Scientist: This site on a DUF1805 domain-containing protein from Paenibacillus presents greasy strands bordered by charged and polar side chains. How does a binder cover the grease without stranding polar groups away from water?

The target is: MMQMVPYILDNGKTVIGVEVKLPKTTLLVWMTDKGYIMCGALDVELLNRDLAERGILAGRAVGVRTLEQLMEAPLESVTTHAEQIGIHVGMSGKDALLLLS

The starting minibinder, 86 residues long, is: DKEREYIFENFGFSKNERKVFRKIDEVLEELEETDDDDEAEEIFKDLASFLKHKYGDDDDIFVAFAYMIFKDYGADDDEIYEILFQ

Computed backbone of the complex, before any changes:
């Protein structure tokens, strides 16, 4: 049901992938100490509002069905604070995770 | 299970984060095993109460997990909003 996967980035830091398989949807996130990279299914209106208001470092990719795909996919959107540390739309999830780790 | 505990112990999750992930896992098992809409609603409320009590404003990703879990198990957006934020 829920799976947790460690991944070691090229800088030696570890990030944790979380996969939750639901009846209709698969929820995917890569988590770090500073922020996270998430699939489009976790992009609910309430979360996006709160992330922006709290200065959360986050990016989102769409069309992904696995943690591996989320790691490699270009980000469709990023929070304002993520942009301030150099994370931008079009960046791979892996490159964003390097900046977040 | 032992694989999840290994990850918790070796990769820097706080005690509170571990408790939330364990709670989510329990909730998912309970939802998988129930066919009763009233029972499912009680499970939703239990998770929402747990998150409100433990985390207040700090862990929006867990609220997002709860939102999508409830939606996938049949709650509509108005119900979810009421359960999570009321």
């Amino acid at each position: 049901m829920m799976q947790m996967v460690p991944y070691i980035l090229d800088n030696g830091k570890t990030v944790i992938g979380v996969e939750v398989k639901l009846p209709k949807t698969t929820l995917l996130v890569w988590m770090t100490d500073k922020g996270y990279i998430m699939c489009g299914a976790l992009d609910v209106e309430l979360l996006n509002r709160d992330l922006a208001e709290r200065g959360i470092l986050a990016g989102r990719a769409v069309g992904v069905r696995t943690l591996e795909q989320l790691m490699e996919a270009p980000l469709e959107s990023v929070t304002t604070h993520a942009e301030q540390i150099g994370i931008h739309v079009g960046m791979s999830g892996k490159d964003a995770l390097l900046l977040l780790s | 299970d032992k694989e999840r505990e290994y990850i918790f112990e070796n990769f820097g999750f706080s005690k509170n984060e571990r408790k939330v992930f364990r709670k989510i896992d329990e909730v998912l098992e309970e939802l998988e095993e129930t066919d009763d809409d009233d029972e499912a609603e009680e499970i939703f409320k239990d998770l929402a109460s747990f998150l409100k009590h433990k985390y207040g404003d700090d862990d929006d990703i867990f609220v997002a997990f709860a939102y999508m879990i409830f939606k996938d198990y049949g709650a509509d957006d108005d119900e979810i909003y009421e359960i999570l934020f009321q």

Colleague: We compare each round's substitutions with the incumbent, the best design so far. Every structure and outcome is a computed prediction, with nothing measured in a lab.

Scientist: Is E3N/F11Y/M68A harmful or helpful?

Colleague: Helpful, by prediction, so it becomes the incumbent. Binder Asn3 gains a hydrogen bond to the backbone of target Met4, and binder Tyr11 keeps phenylalanine's partners. Binder Ala68 retains target Leu27 but releases Ala41 and Val44. No single substitution can take the credit.

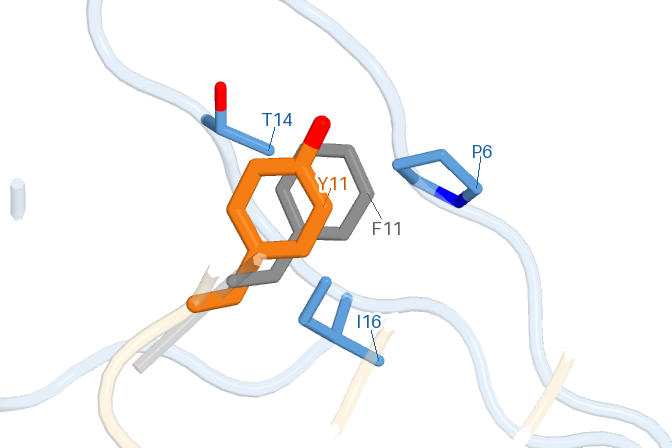
F11Y beside target Pro6, Thr14 and Ile16, with the old side chain gray, the new one orange and target residues blue. The close-ups each come from a single predicted structure, whose polar contacts are dashed; the text counts only contacts that most of the models share.

Scientist: Does Y11T/Y81L weaken or strengthen binding?

Colleague: It greatly weakens predicted binding. In the binder's loop, Thr11 no longer reaches target Pro6 or Thr14. In helix 5, Leu81 cannot make tyrosine's hydrogen bonds to target Arg49 and Asp50.

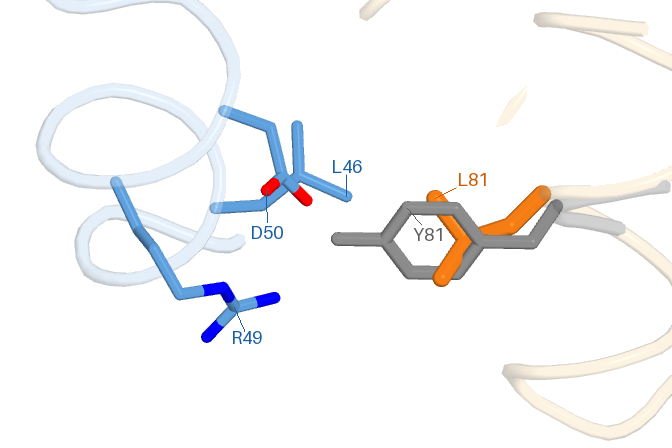
Y81L beside target Leu46, Arg49 and Asp50.

Scientist: What does A64S/F65L do to the strength of the complex?

Colleague: Strengthens it in the model, and both substitutions carry forward. On binder helix 4, Ser64 hydrogen-bonds to target Tyr36, which alanine only grazed. Binder Leu65 gives up phenylalanine's close packing against target Val18, Leu27 and Val29, while binder Ile61 picks up Val29. Less bulk may let the helix settle better.

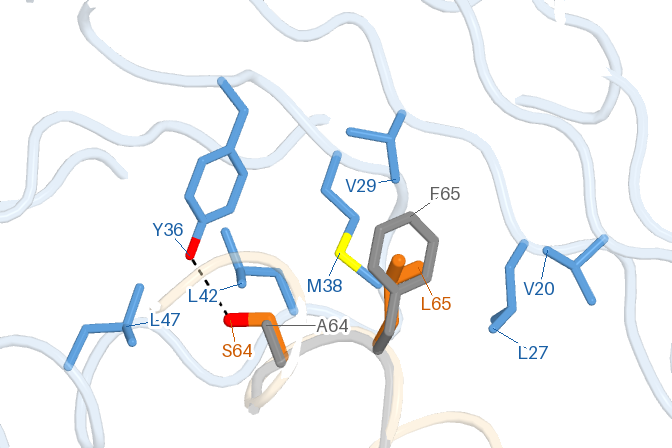
A64S/F65L among target residues including Leu27, Val29, Tyr36 and Met38.

Scientist: True or false: relative to the incumbent, F50S/D72E would favor binding.

Colleague: False; it is expected to disfavor binding. Binder Asp72 hydrogen-bonds to the backbones of target Lys24 and Thr25, and the longer glutamate misses Thr25. Binder position 50 has no lasting target contact either way, so any cost there may involve folding.

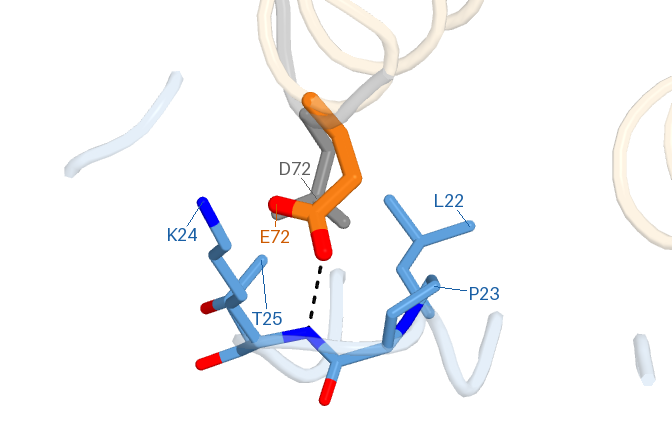
D72E beside target Leu22, Pro23, Lys24 and Thr25.

Scientist: Is F21L/Y81F/F85Y a stronger binder than the incumbent, or a weaker one?

Colleague: A much weaker one, as modelled. Binder Phe21 spans target Met2, Met4 and Met31, whereas leucine reaches only Met2. Binder Phe81 lacks the hydroxyl that bonded to target Asp50, while binder Tyr85 keeps the old contacts.

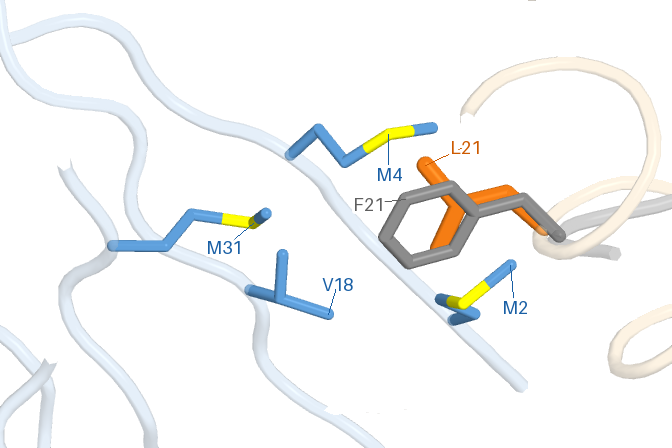
F21L beside target Met2, Met4, Val18 and Met31.

Scientist: Describe the predicted binding consequence of I24N/A68I.

Colleague: Decline. It is steep, and no reliable bound arrangement emerges, so contacts cannot explain it. Possibly binder Asn24 is too polar beside target Met2, or binder Ile68 crowds target Leu27.

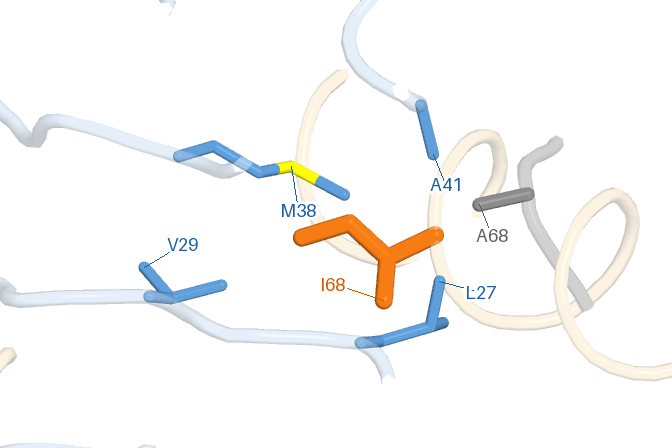
A68I laid onto the earlier design's pose, beside target Leu27, Val29, Met38 and Ala41.

Scientist: Would I7T/F13N harm or help?

Colleague: Harm, and badly, the prediction says. Binder Ile7 and Phe13 both cover target Met4 and Ile16, among others. Neither smaller, more polar replacement holds a steady contact, which probably leaves that hydrophobic surface exposed.

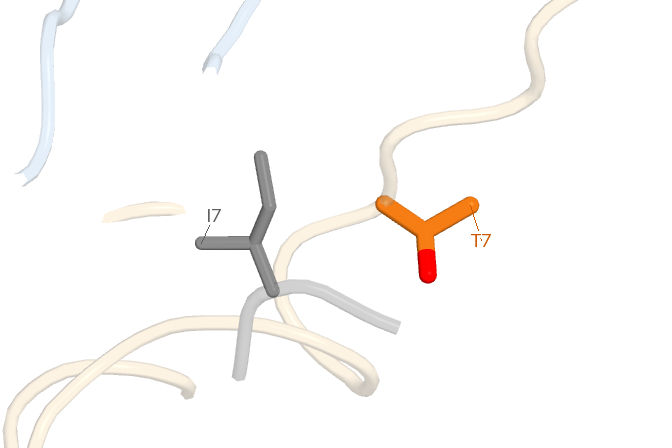
I7T, with the old binder laid onto the new pose and no target residue near enough to draw.

Scientist: Does L28G/D60E strengthen binding or weaken it?

Colleague: Computed binding weakens sharply. Binder Gly28 loses leucine's contact with target Val20 and may loosen helix 2. Binder Glu60 trades a hydrogen bond to target Tyr36 for a salt bridge to Arg54, which does not rescue the pair.

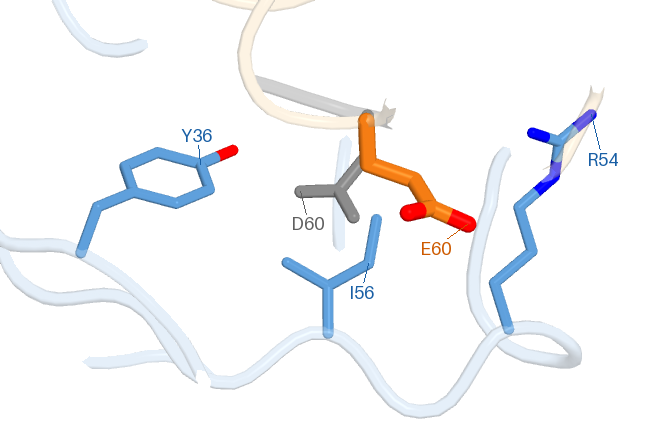
D60E beside target Tyr36, Arg54 and Ile56.

Scientist: How does D57E/Y73L affect the complex's strength?

Colleague: It is predicted to weaken it greatly. Binder position 57 loses only a glancing contact with target Arg54, binder Leu73 still meets target Pro23, and binder Ile24 slips off target Met2. These small changes don't explain so large a drop.

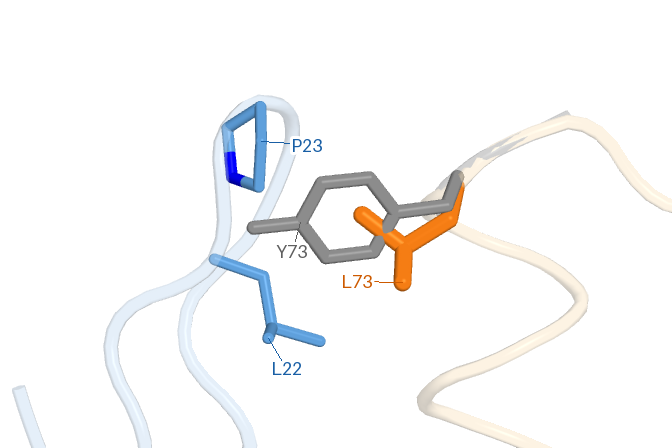
Y73L beside target Leu22 and Pro23.

Scientist: True or false: L28E/A68V would improve on the incumbent's binding.

Colleague: False; predicted binding is far worse, and the binder cannot be placed with confidence. Charge at binder position 28 may suit target Val20 poorly, and branched Val68 may fit its own helix badly, but both are guesses.

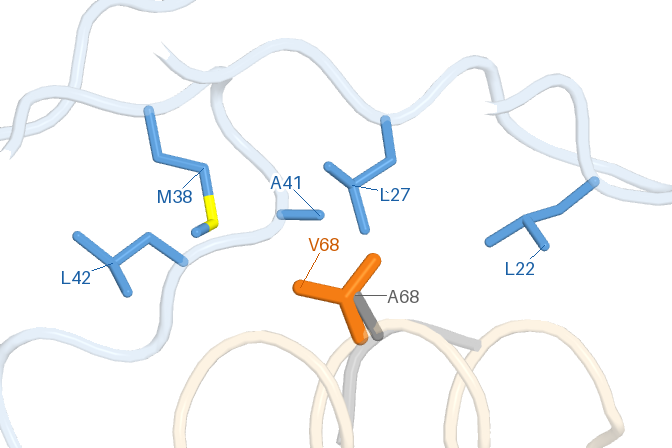
A68V beside target Leu22, Leu27, Met38, Ala41 and Leu42.

Scientist: Which better describes I24L/D57P/D72Y, stronger or weaker?

Colleague: Weaker, by prediction. Binder Tyr72 lies along the target loop but forfeits the hydrogen bond to its Thr25, and binder Leu24 only brushes target Met2. A new backbone hydrogen bond between binder Pro57 and target Arg54 apparently does not compensate.

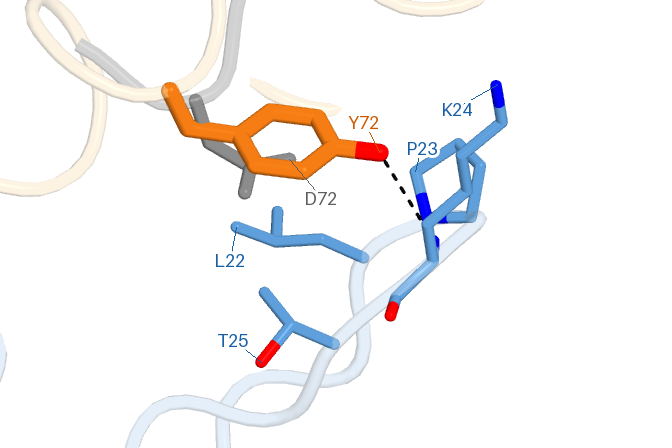
D72Y beside target Leu22, Pro23, Lys24 and Thr25.

Scientist: What is expected for binding with E17K/I61P/D72E?

Colleague: Decline. Binder Glu72 again misses target Thr25. Binder Pro61 loses target Val29, and neighboring Asp60 loses its bond to target Tyr36, perhaps because proline constrains the backbone. Binder Lys17 merely skims target Met31.

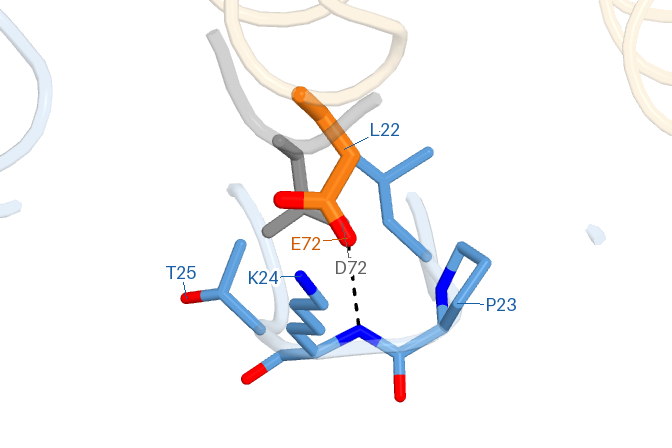
D72E against target Leu22 through Thr25.

Scientist: Is I7F/Y73M helpful or harmful?

Colleague: Very harmful, in the model. Binder Phe7 keeps isoleucine's partners, though its ring may fit them less well. Binder Met73 leaves target Pro23, suggesting that tyrosine's flat face suits the proline better. Binder Asp60 also loses its bond to target Tyr36.

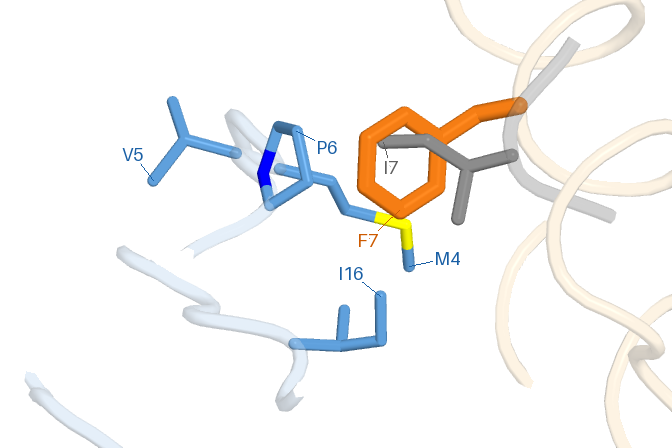
I7F beside target Met4, Val5, Pro6 and Ile16.

Scientist: Does R4Y/D60N weaken or strengthen binding?

Colleague: It strengthens predicted binding and becomes the incumbent. Binder Tyr4 gives up arginine's hydrogen bond to the backbone of target Met2 and rests against Met2 and Met4; aromatic rings often suit methionine. Binder Asn60 hydrogen-bonds to target Arg54 and, through its backbone, to Tyr36. Either substitution could supply the gain.

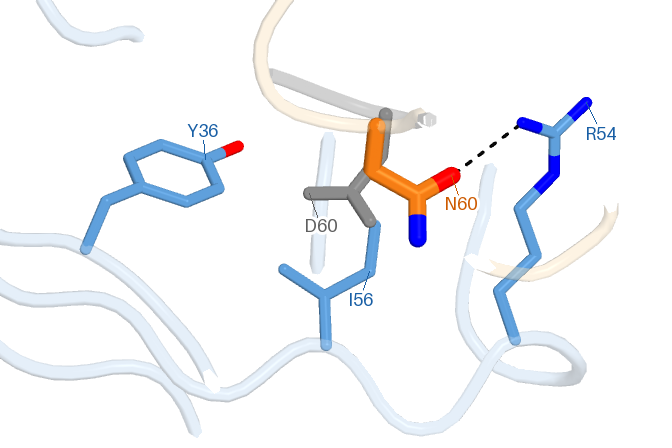
D60N beside target Tyr36, Arg54 and Ile56.

Scientist: What does I61P/D72E do to this complex?

Colleague: Weakens it severely, as computed. The contact with target Val29 and the bond to Thr25 go again, and binder Ile7 and Tyr11 also lose target Ile16. The disturbance seems to spread across the interface.

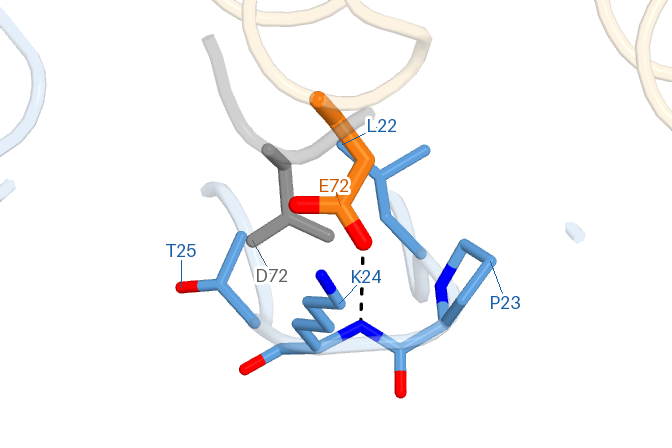
D72E alongside target Leu22, Pro23, Lys24 and Thr25.

Scientist: True or false: Y73T/Y81M would favor binding.

Colleague: False; modelled binding falls. Binder Thr73 loses target Pro23, and binder Met81 stays against target Leu46 and Asp50 without tyrosine's hydrogen bond. Binder Phe85 also comes away from that leucine.

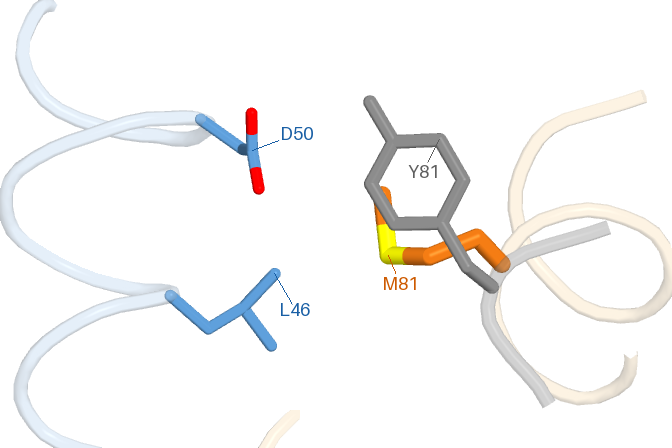
Y81M beside target Leu46 and Asp50.

Scientist: Is Y11S/S64D/L65F a stronger binder or a weaker one?

Colleague: A far weaker one, the prediction says. Binder Asp64 gains a salt bridge to target Arg54, and binder Phe65 packs widely across the strands. But the pose shifts, binder Ser11 loses target Pro6, and binder Asn3 and Tyr4 lose contacts along the target's first strand. Local gains may come at the expense of overall fit.

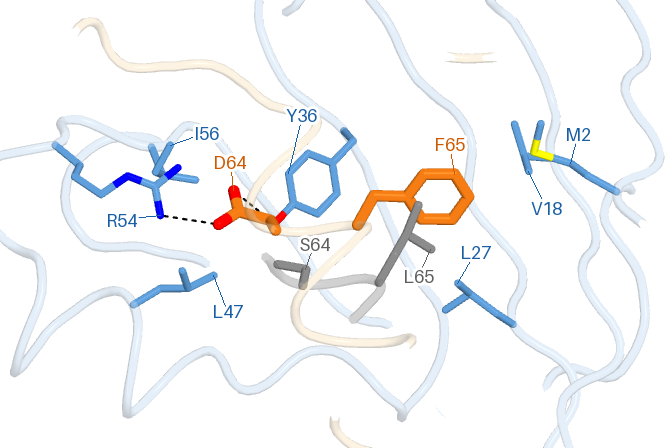
S64D/L65F among target residues including Val18, Leu27, Tyr36 and Arg54.

Scientist: Which design comes out best?

Colleague: The one carrying E3N/R4Y/F11Y/D60N/A64S/F65L/M68A, predicted to be far better than the start, with a confidently modelled interface.

Its sequence is: DKNYEYIFENYGFSKNERKVFRKIDEVLEELEETDDDDEAEEIFKDLASFLKHKYGDDDNIFVSLAYAIFKDYGADDDEIYEILFQ

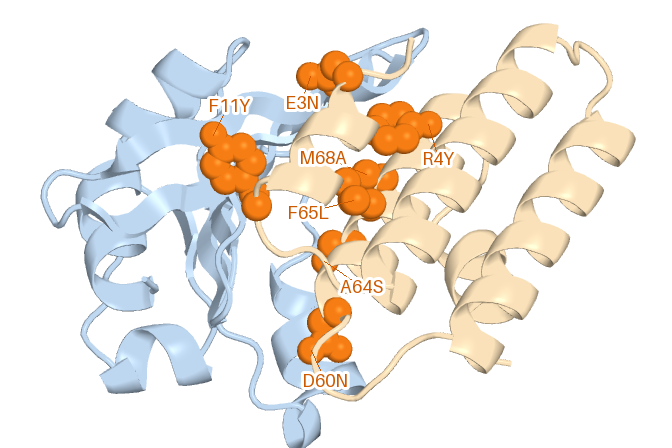
The final complex, with the target pale blue, the binder pale orange and side chains that differ from the start as orange spheres.

Scientist: So what does this target want from a binder?

Colleague: The predictions favor hydrophobic and aromatic cover for the target's strands, from binder Tyr4, Ile7, Tyr11, Phe13, Phe21, Leu28 and Ile61, with modest bulk at Leu65 and Ala68. Around that, they favor well-placed hydrogen bonds: binder Asn3 to the target's first strand, binder Asn60 and Ser64 around target Tyr36 and Arg54, binder Asp72 to the backbones of target Lys24 and Thr25, and binder Tyr81 to target Asp50. Binder Tyr73 supplies a ring against target Pro23.

They disfavor variants that shrink the hydrophobic cover or make it much more polar, lengthen binder position 72, or put proline at 61 or branched side chains at 68. A new salt bridge to target Arg54 never accompanies an improvement. Since the substitutions come in groups, each single-position preference remains an inference.